# Exploring substitutions in a nanobody against a gamma-glutamylcyclotransferase family protein

The target is a gamma-glutamylcyclotransferase family protein from Bacillaceae.

Target sequence: MKLFVYGTLMTGEGNHFFLTKARRLADRARVKGDLYDTGFGYPALVRGDGDVWGELYEVTSELLPAIDELEGFRAGRNWNLYYRTTTDVITNFGLQKALVYYYNKPVQSGNKIYSGDWKARS

Starting nanobody, numbered sequentially along the chain: EVQLQESGGGLVQAGGSLRLSCAASGSILSNGPFGWYRQAPGKQREVVAVIFSLGYTFYVDSVKGRFTISRDNAKNTVYLQMNSLKPEDTAVYYCNVYDRMLDLFDEWGKGTLVTVSS

In silico complex, binder last:
Amino acid sequence: MKLFVYGTLMTGEGNHFFLTKARRLADRARVKGDLYDTGFGYPALVRGDGDVWGELYEVTSELLPAIDELEGFRAGRNWNLYYRTTTDVITNFGLQKALVYYYNKPVQSGNKIYSGDWKARS
Amino acid sequence: EVQLQESGGGLVQAGGSLRLSCAASGSILSNGPFGWYRQAPGKQREVVAVIFSLGYTFYVDSVKGRFTISRDNAKNTVYLQMNSLKPEDTAVYYCNVYDRMLDLFDEWGKGTLVTVSS
Repeated sequence: MKLFVYGTLMTGEGNHFFLTKARRLADRARVKGDLYDTGFGYPALVRGDGDVWGELYEVTSELLPAIDELEGFRAGRNWNLYYRTTTDVITNFGLQKALVYYYNKPVQSGNKIYSGDWKARS
Repeated sequence: EVQLQESGGGLVQAGGSLRLSCAASGSILSNGPFGWYRQAPGKQREVVAVIFSLGYTFYVDSVKGRFTISRDNAKNTVYLQMNSLKPEDTAVYYCNVYDRMLDLFDEWGKGTLVTVSS
């Protein structure tokens, strides 16, 4: 399965540990959307017309439940902090379908990351 | 809210073993990943091992095969068994619970010092 990551799971970020055995498919990729700082040490991706930069990985079915737990998502749960769905990911080798986590709480306009890049948030 | 208390650190010769414990108050261990991290003098804090509520475990490569993370849900306690210790394992060891659903991202214990003499 393909997973697009844009926050703490990226290379050099605090949770990248969980992906060290996953195959990296793209070092730099993007999705359509808007990026916000949650203020809790992780970003929020919401739907929108901007560009959000990240990395693309191949993940196993065994790893995916652990990533879900990290993101605060569980299939069939009444409410989740993030929702996992499929989106189009733009790479240097074409358009790819991949899993992504969308934030499921209101965002504050003053916390928008205009670069669309968590690594360039300050 | 959660409170974390690490114990089990100490001075040990290279090749020795230690077992660290982290007691958590509340129900956090049943709902989110639990991790051991370490910080050596002059270095950034690094992940050592993580255990998830479904039993999945992850280890940094430098400790794989030597360290084992486990949990006892009845005691709300997570353990780190450290075998074949090396001087480079010398650090303050911290436990952390990481649960975005509960906004537990920065909840750390006070740490326990592990010193491995050559």

All structures and binding effects described here are predicted by computation, and none has been measured.

1. The first candidate combines Y56D in CDR2 with F105L in CDR3. In the starting nanobody, Y56 rests on target A66 and F105 on target F40. Predicted affinity decreases sharply, and the starting design remains the current lead. The candidate cannot be placed reliably on the target. Losing two aromatic rings and putting a charge beside a nonpolar residue could both be costly.

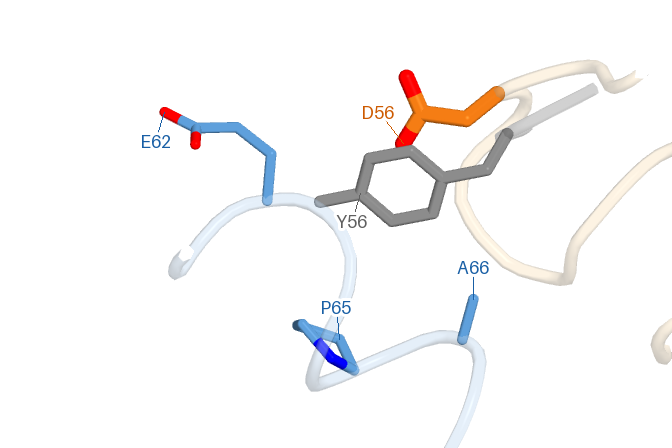
Y56D laid onto the earlier pose near target E62, P65 and A66, with the old side chain gray, the new one orange and target residues blue. Throughout, dashed lines are the polar contacts of just the one model drawn; the description keeps to bonds found in a majority of the models.

2. G32A adds a methyl group to a CDR1 glycine that just grazes target E69. The substitution is expected to hurt and is dropped. No dependable binding pose emerges, so contacts cannot explain the result.

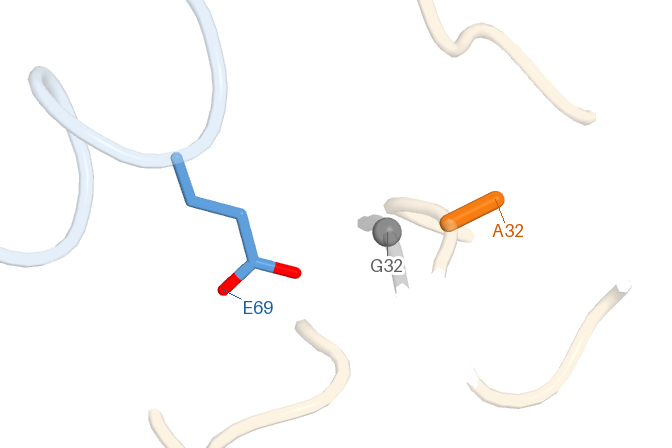
G32A beside target E69.

3. Next come S53T in CDR2 and Y98H in CDR3. S53 hydrogen-bonds to target E69 through both backbone and side chain, while Y98 bonds to target N15 and leans on target L70. The pair underperforms in silico. T53 keeps its bonds and binder D103 gains a salt bridge to target K105, but H98 hardly reaches the tyrosine's partners. The smaller ring is the likelier cause, though it is not tested alone.

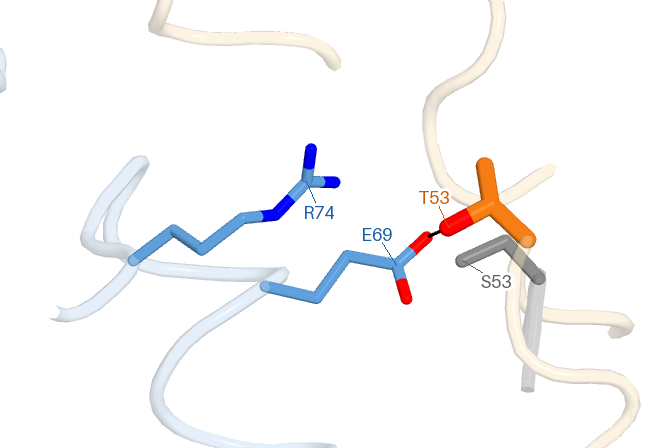
S53T with target E69 and R74.

4. P33I replaces a CDR1 proline that sits against target E69. Predicted affinity increases, and this candidate becomes the current lead. Isoleucine keeps that contact and also reaches target L70, suggesting that its branched hydrocarbon covers more nonpolar surface on this helix.

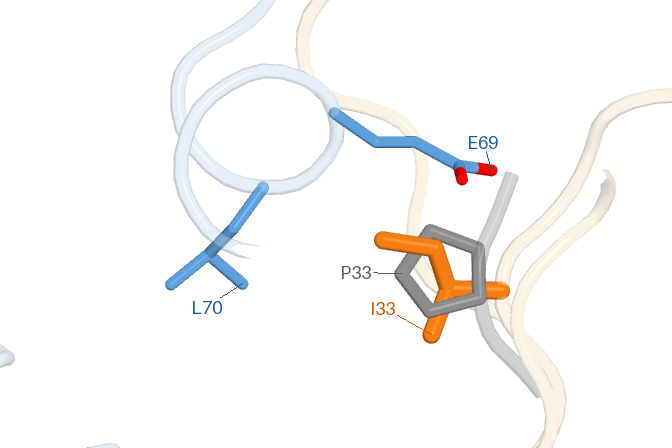
P33I with target E69 and L70.

5. R100Y changes a CDR3 arginine that forms a salt bridge with target E71, hydrogen-bonds to target T8 and the L70 backbone, and lies against target Y42 and L81. The candidate is expected to be a weaker binder than the current lead. Tyrosine settles against target G72, R77 and L81, bonding to R77, but loses the arginine's polar partners. New contacts elsewhere in CDR3 apparently cannot replace that charged network.

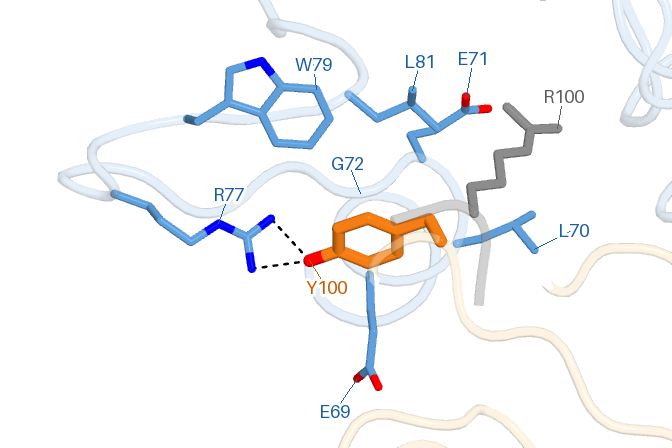
R100Y among target E69, L70, E71, G72, R77, W79 and L81.

6. L104G removes a CDR3 side chain that has no consistent contact with the target. The predicted effect is positive, so G104 joins I33 in the current lead. Glycine only brushes target F40 and Y42, but its neighbors adjust. Binder R100 gains a backbone hydrogen bond with target Y42 and contact with target Y82, and binder D103 pairs with target K105, although binder F105 leaves target F40. Glycine's flexibility may let the loop settle more comfortably.

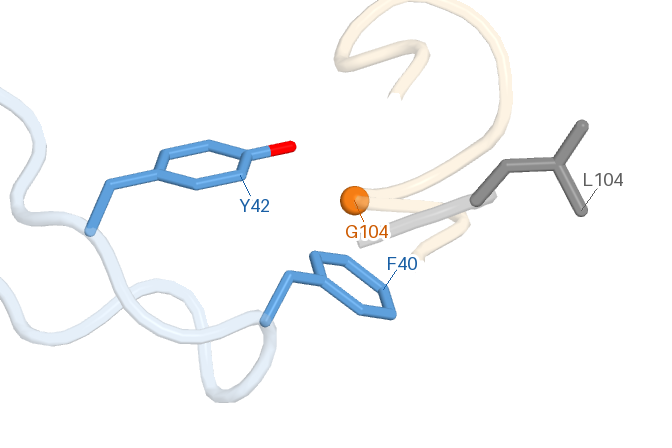
L104G near target F40 and Y42, with the old binder laid onto the new pose.

7. F52M and Y56M turn two CDR2 aromatics into methionines. F52 touches target F18, A66 and E69, and Y56 now touches target L63 and A66. This candidate outperforms the current lead in silico, and both substitutions are kept. M52 retains the same partners, while M56 makes only glancing contact. Binder F58 gains target L63 and A66, though binder V50 loses target F18. The flexible chains plausibly give F58 room to meet the helix, but this comparison cannot divide the credit.

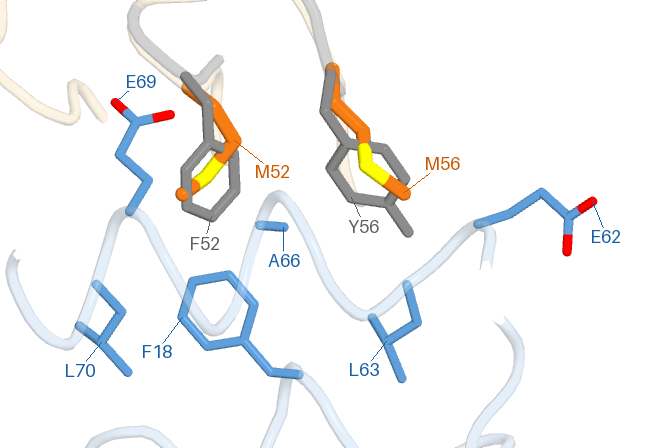
F52M and Y56M with target F18, E62, L63, A66, E69 and L70.

8. D106N neutralizes a CDR3 aspartate with no lasting target contact. Predicted affinity is essentially unchanged, and the current lead keeps D106. Asparagine finds no partner either, so this charge probably matters little to the interface.

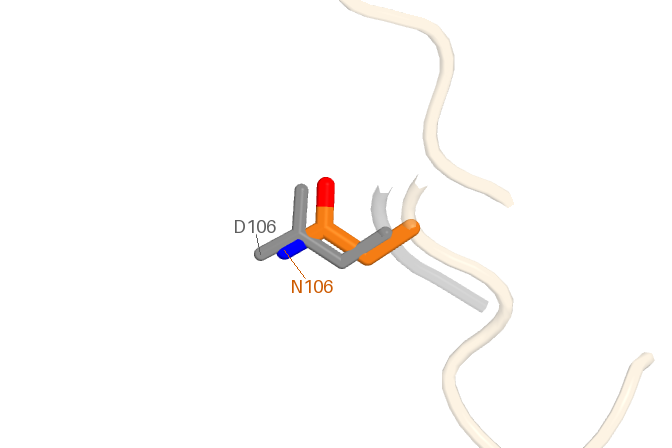
D106N, with no target residue close enough to draw.

9. S30K puts a positive charge in CDR1, at a serine that does not steadily engage the target. The predicted effect is neutral, and S30 stays. Despite its length, lysine also makes no regular contact, which likely explains the result.

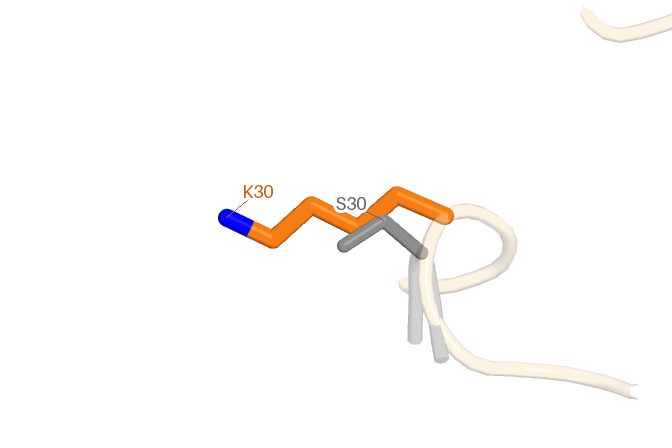
S30K, with no target residue within drawing range.

10. G32A returns, now alongside F34L. Neither CDR1 residue has a stable target contact in the current lead. The candidate is expected to be a stronger binder, and both substitutions carry forward. A32 skims target E69, and L34 stays off the interface. Binder R100 gains contact with target L70 but loses target Y82 and its backbone bond with target Y42. These shifts offer no clear explanation. Since G32A alone is predicted to hurt the starting design, either F34L is responsible or alanine behaves differently in its new surroundings.

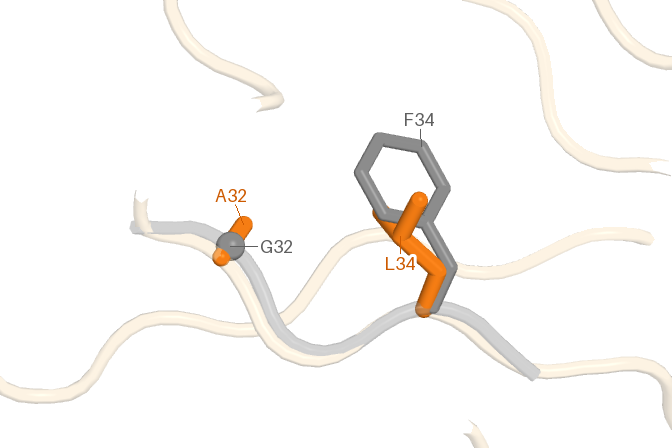
G32A and F34L, with no target residue near enough to show.

11. I33N places a polar amide where binder I33 meets target E69 and L70. Predicted affinity decreases, so isoleucine stays. Asparagine makes only faint contact with either residue, and new interactions between binder L54 and target E69 do not make up the difference. This supports the idea that position 33 benefits from nonpolar bulk against the helix.

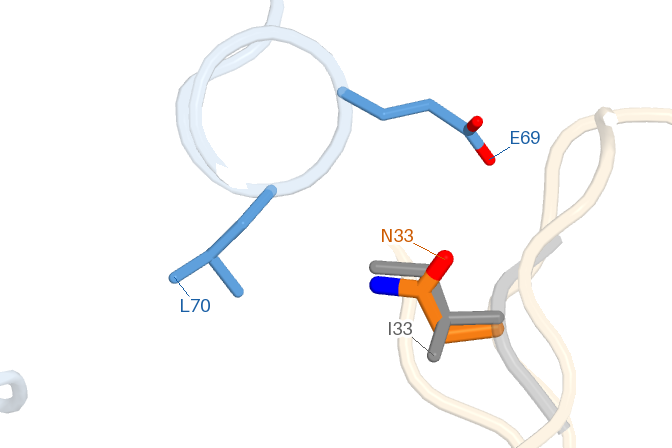
I33N with target E69 and L70.

12. L54A trims a CDR2 leucine that lightly touches target E69. The candidate performs about as well as the current lead in silico and is not adopted. Alanine makes the same marginal contact, suggesting that the longer side chain contributes little.

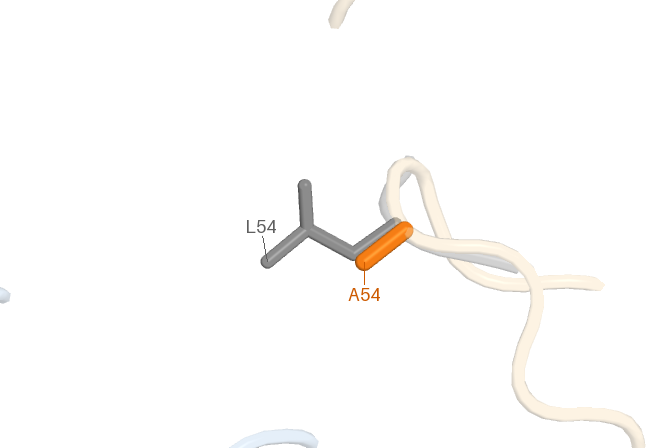
L54A, with no target residue close enough to draw.

13. V50I in CDR2 is paired with Y98M in CDR3. V50 rests on target F17, and Y98 on target L70. Together they are expected to hurt, and neither is kept. Both new residues retain those partners, but binder F58 loses target F17 and binder R100 no longer presses against target E71. Extra bulk at 50 or the missing ring at 98 may unsettle these neighbors.

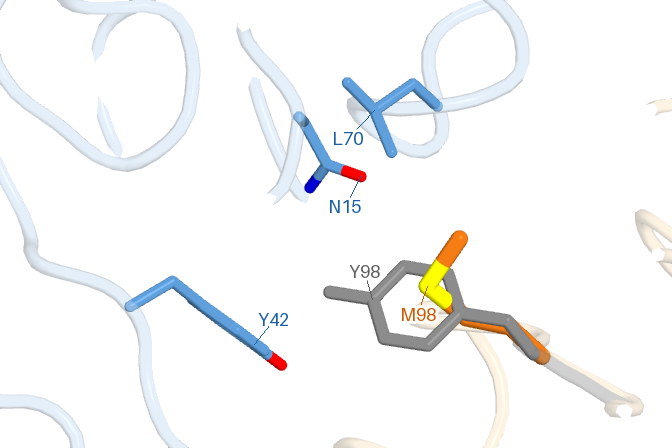
Y98M with target N15, Y42 and L70.

14. This candidate carries N31S and Y98K. N31, in CDR1, only grazes target E69, while Y98 lies against target L70. The predicted effect is negative, and the current lead stands. S31 behaves much like asparagine, but K98 leaves target L70 and scarcely reaches target N15. Binder R100 also loses its bond to target T8, and binder M101 loses target G72 and W79. A charged chain seems a poor match for the leucine, although N31S cannot be ruled out.

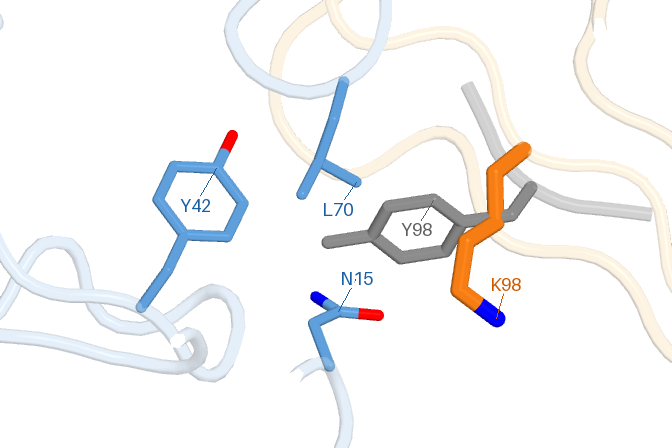
Y98K with target N15, Y42 and L70.

15. M101F introduces a ring where a CDR3 methionine nestles against target G72, R77 and W79. It underperforms in silico and is set aside. Phenylalanine gains target E69, F73 and R74 but gives up W79. Touching more residues need not mean a better fit, and methionine may follow this target loop more closely than a rigid ring can.

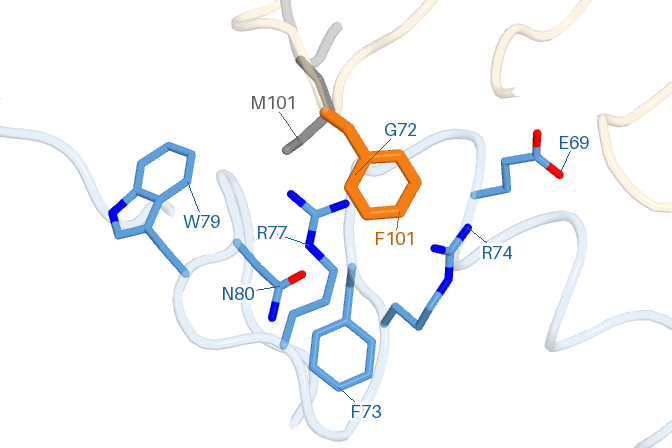
M101F among target E69, G72, F73, R74, R77, W79 and N80.

16. R100I and G104D both alter CDR3. R100 bonds to target T8, pairs with target E71 and contacts target Y42, L70 and L81, while G104 brushes target F40 and Y42. The candidate is expected to be a much weaker binder and is discarded. I100 touches only target G72 and L81, D104 finds no steady partner, and binder D103 loses target F40. Removing arginine's polar network is probably costly again, and replacing glycine may add strain to the loop.

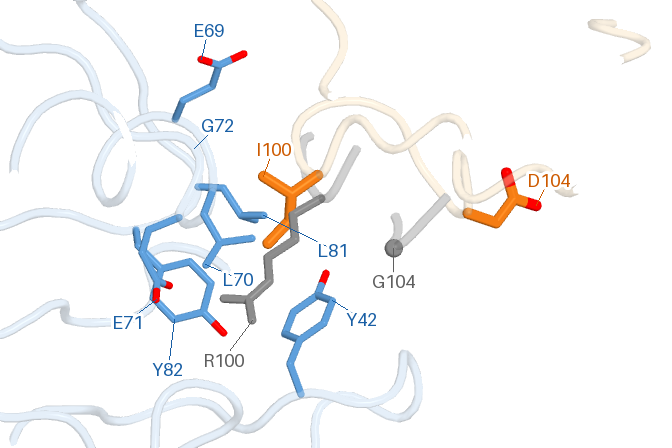
R100I and G104D with target Y42, E69, L70, E71, G72, L81 and Y82.

17. M52F restores the original CDR2 phenylalanine where methionine contacts target F18, A66 and E69. Predicted affinity decreases, so M52 stays. The ring has the same partners, but binder V50 shifts from target F17 to F18, and binder R100 loses contact with target L70. This reversal isolates a predicted preference for methionine in the current lead, perhaps because it accommodates the surrounding packing more easily.

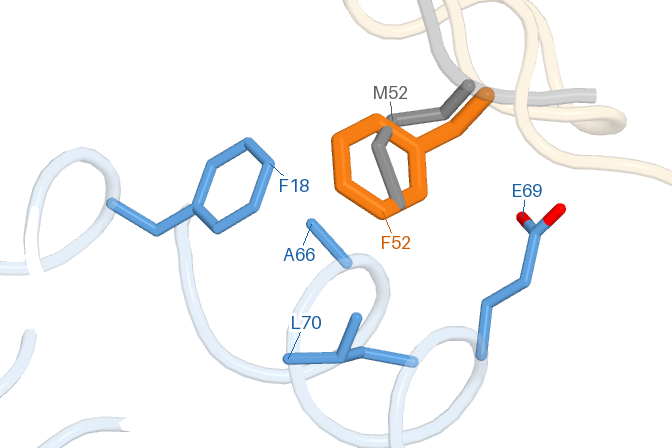
M52F with target F18, A66, E69 and L70.

The best design overall is candidate 10, which carries G32A, P33I, F34L, F52M, Y56M and L104G. It is expected to be a much stronger binder than the starting nanobody, and its interface is modelled with confidence.

Final sequence: EVQLQESGGGLVQAGGSLRLSCAASGSILSNAILGWYRQAPGKQREVVAVIMSLGMTFYVDSVKGRFTISRDNAKNTVYLQMNSLKPEDTAVYYCNVYDRMLDGFDEWGKGTLVTVSS

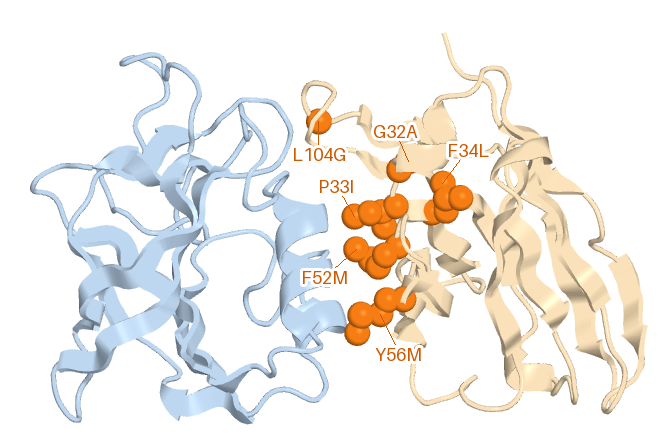
The final complex, with the target pale blue, the binder pale orange and side chains that differ from the start shown as orange spheres.

Against this target, the predictions favor well-fitted nonpolar packing on the helices. Binder V47, V50, M52, M56 and F58 together cover target F17, F18, L63 and A66, with methionine preferred over phenylalanine at 52. Binder S53 hydrogen-bonds to target E69, while I33 and Y98 rest on target L70. Isoleucine does better at 33 than proline or asparagine. Tyrosine also looks worth keeping at 98, though each replacement comes with a second substitution.

In CDR3, the predictions favor arginine at 100 to engage target E71 and T8, flexible methionine at 101 against target G72, R77 and W79, and glycine at 104. In that arrangement, binder D103 touches target F40 and forms a salt bridge with target K105. The substitutions tried at binder positions 30, 54 and 106 make little predicted difference, and A32 is supported only in a design that also has L34.

The changes to avoid, according to the predictions, are removing the arginine at 100, putting a rigid ring at 101, and placing polar or charged side chains where the binder covers nonpolar parts of the target's helices.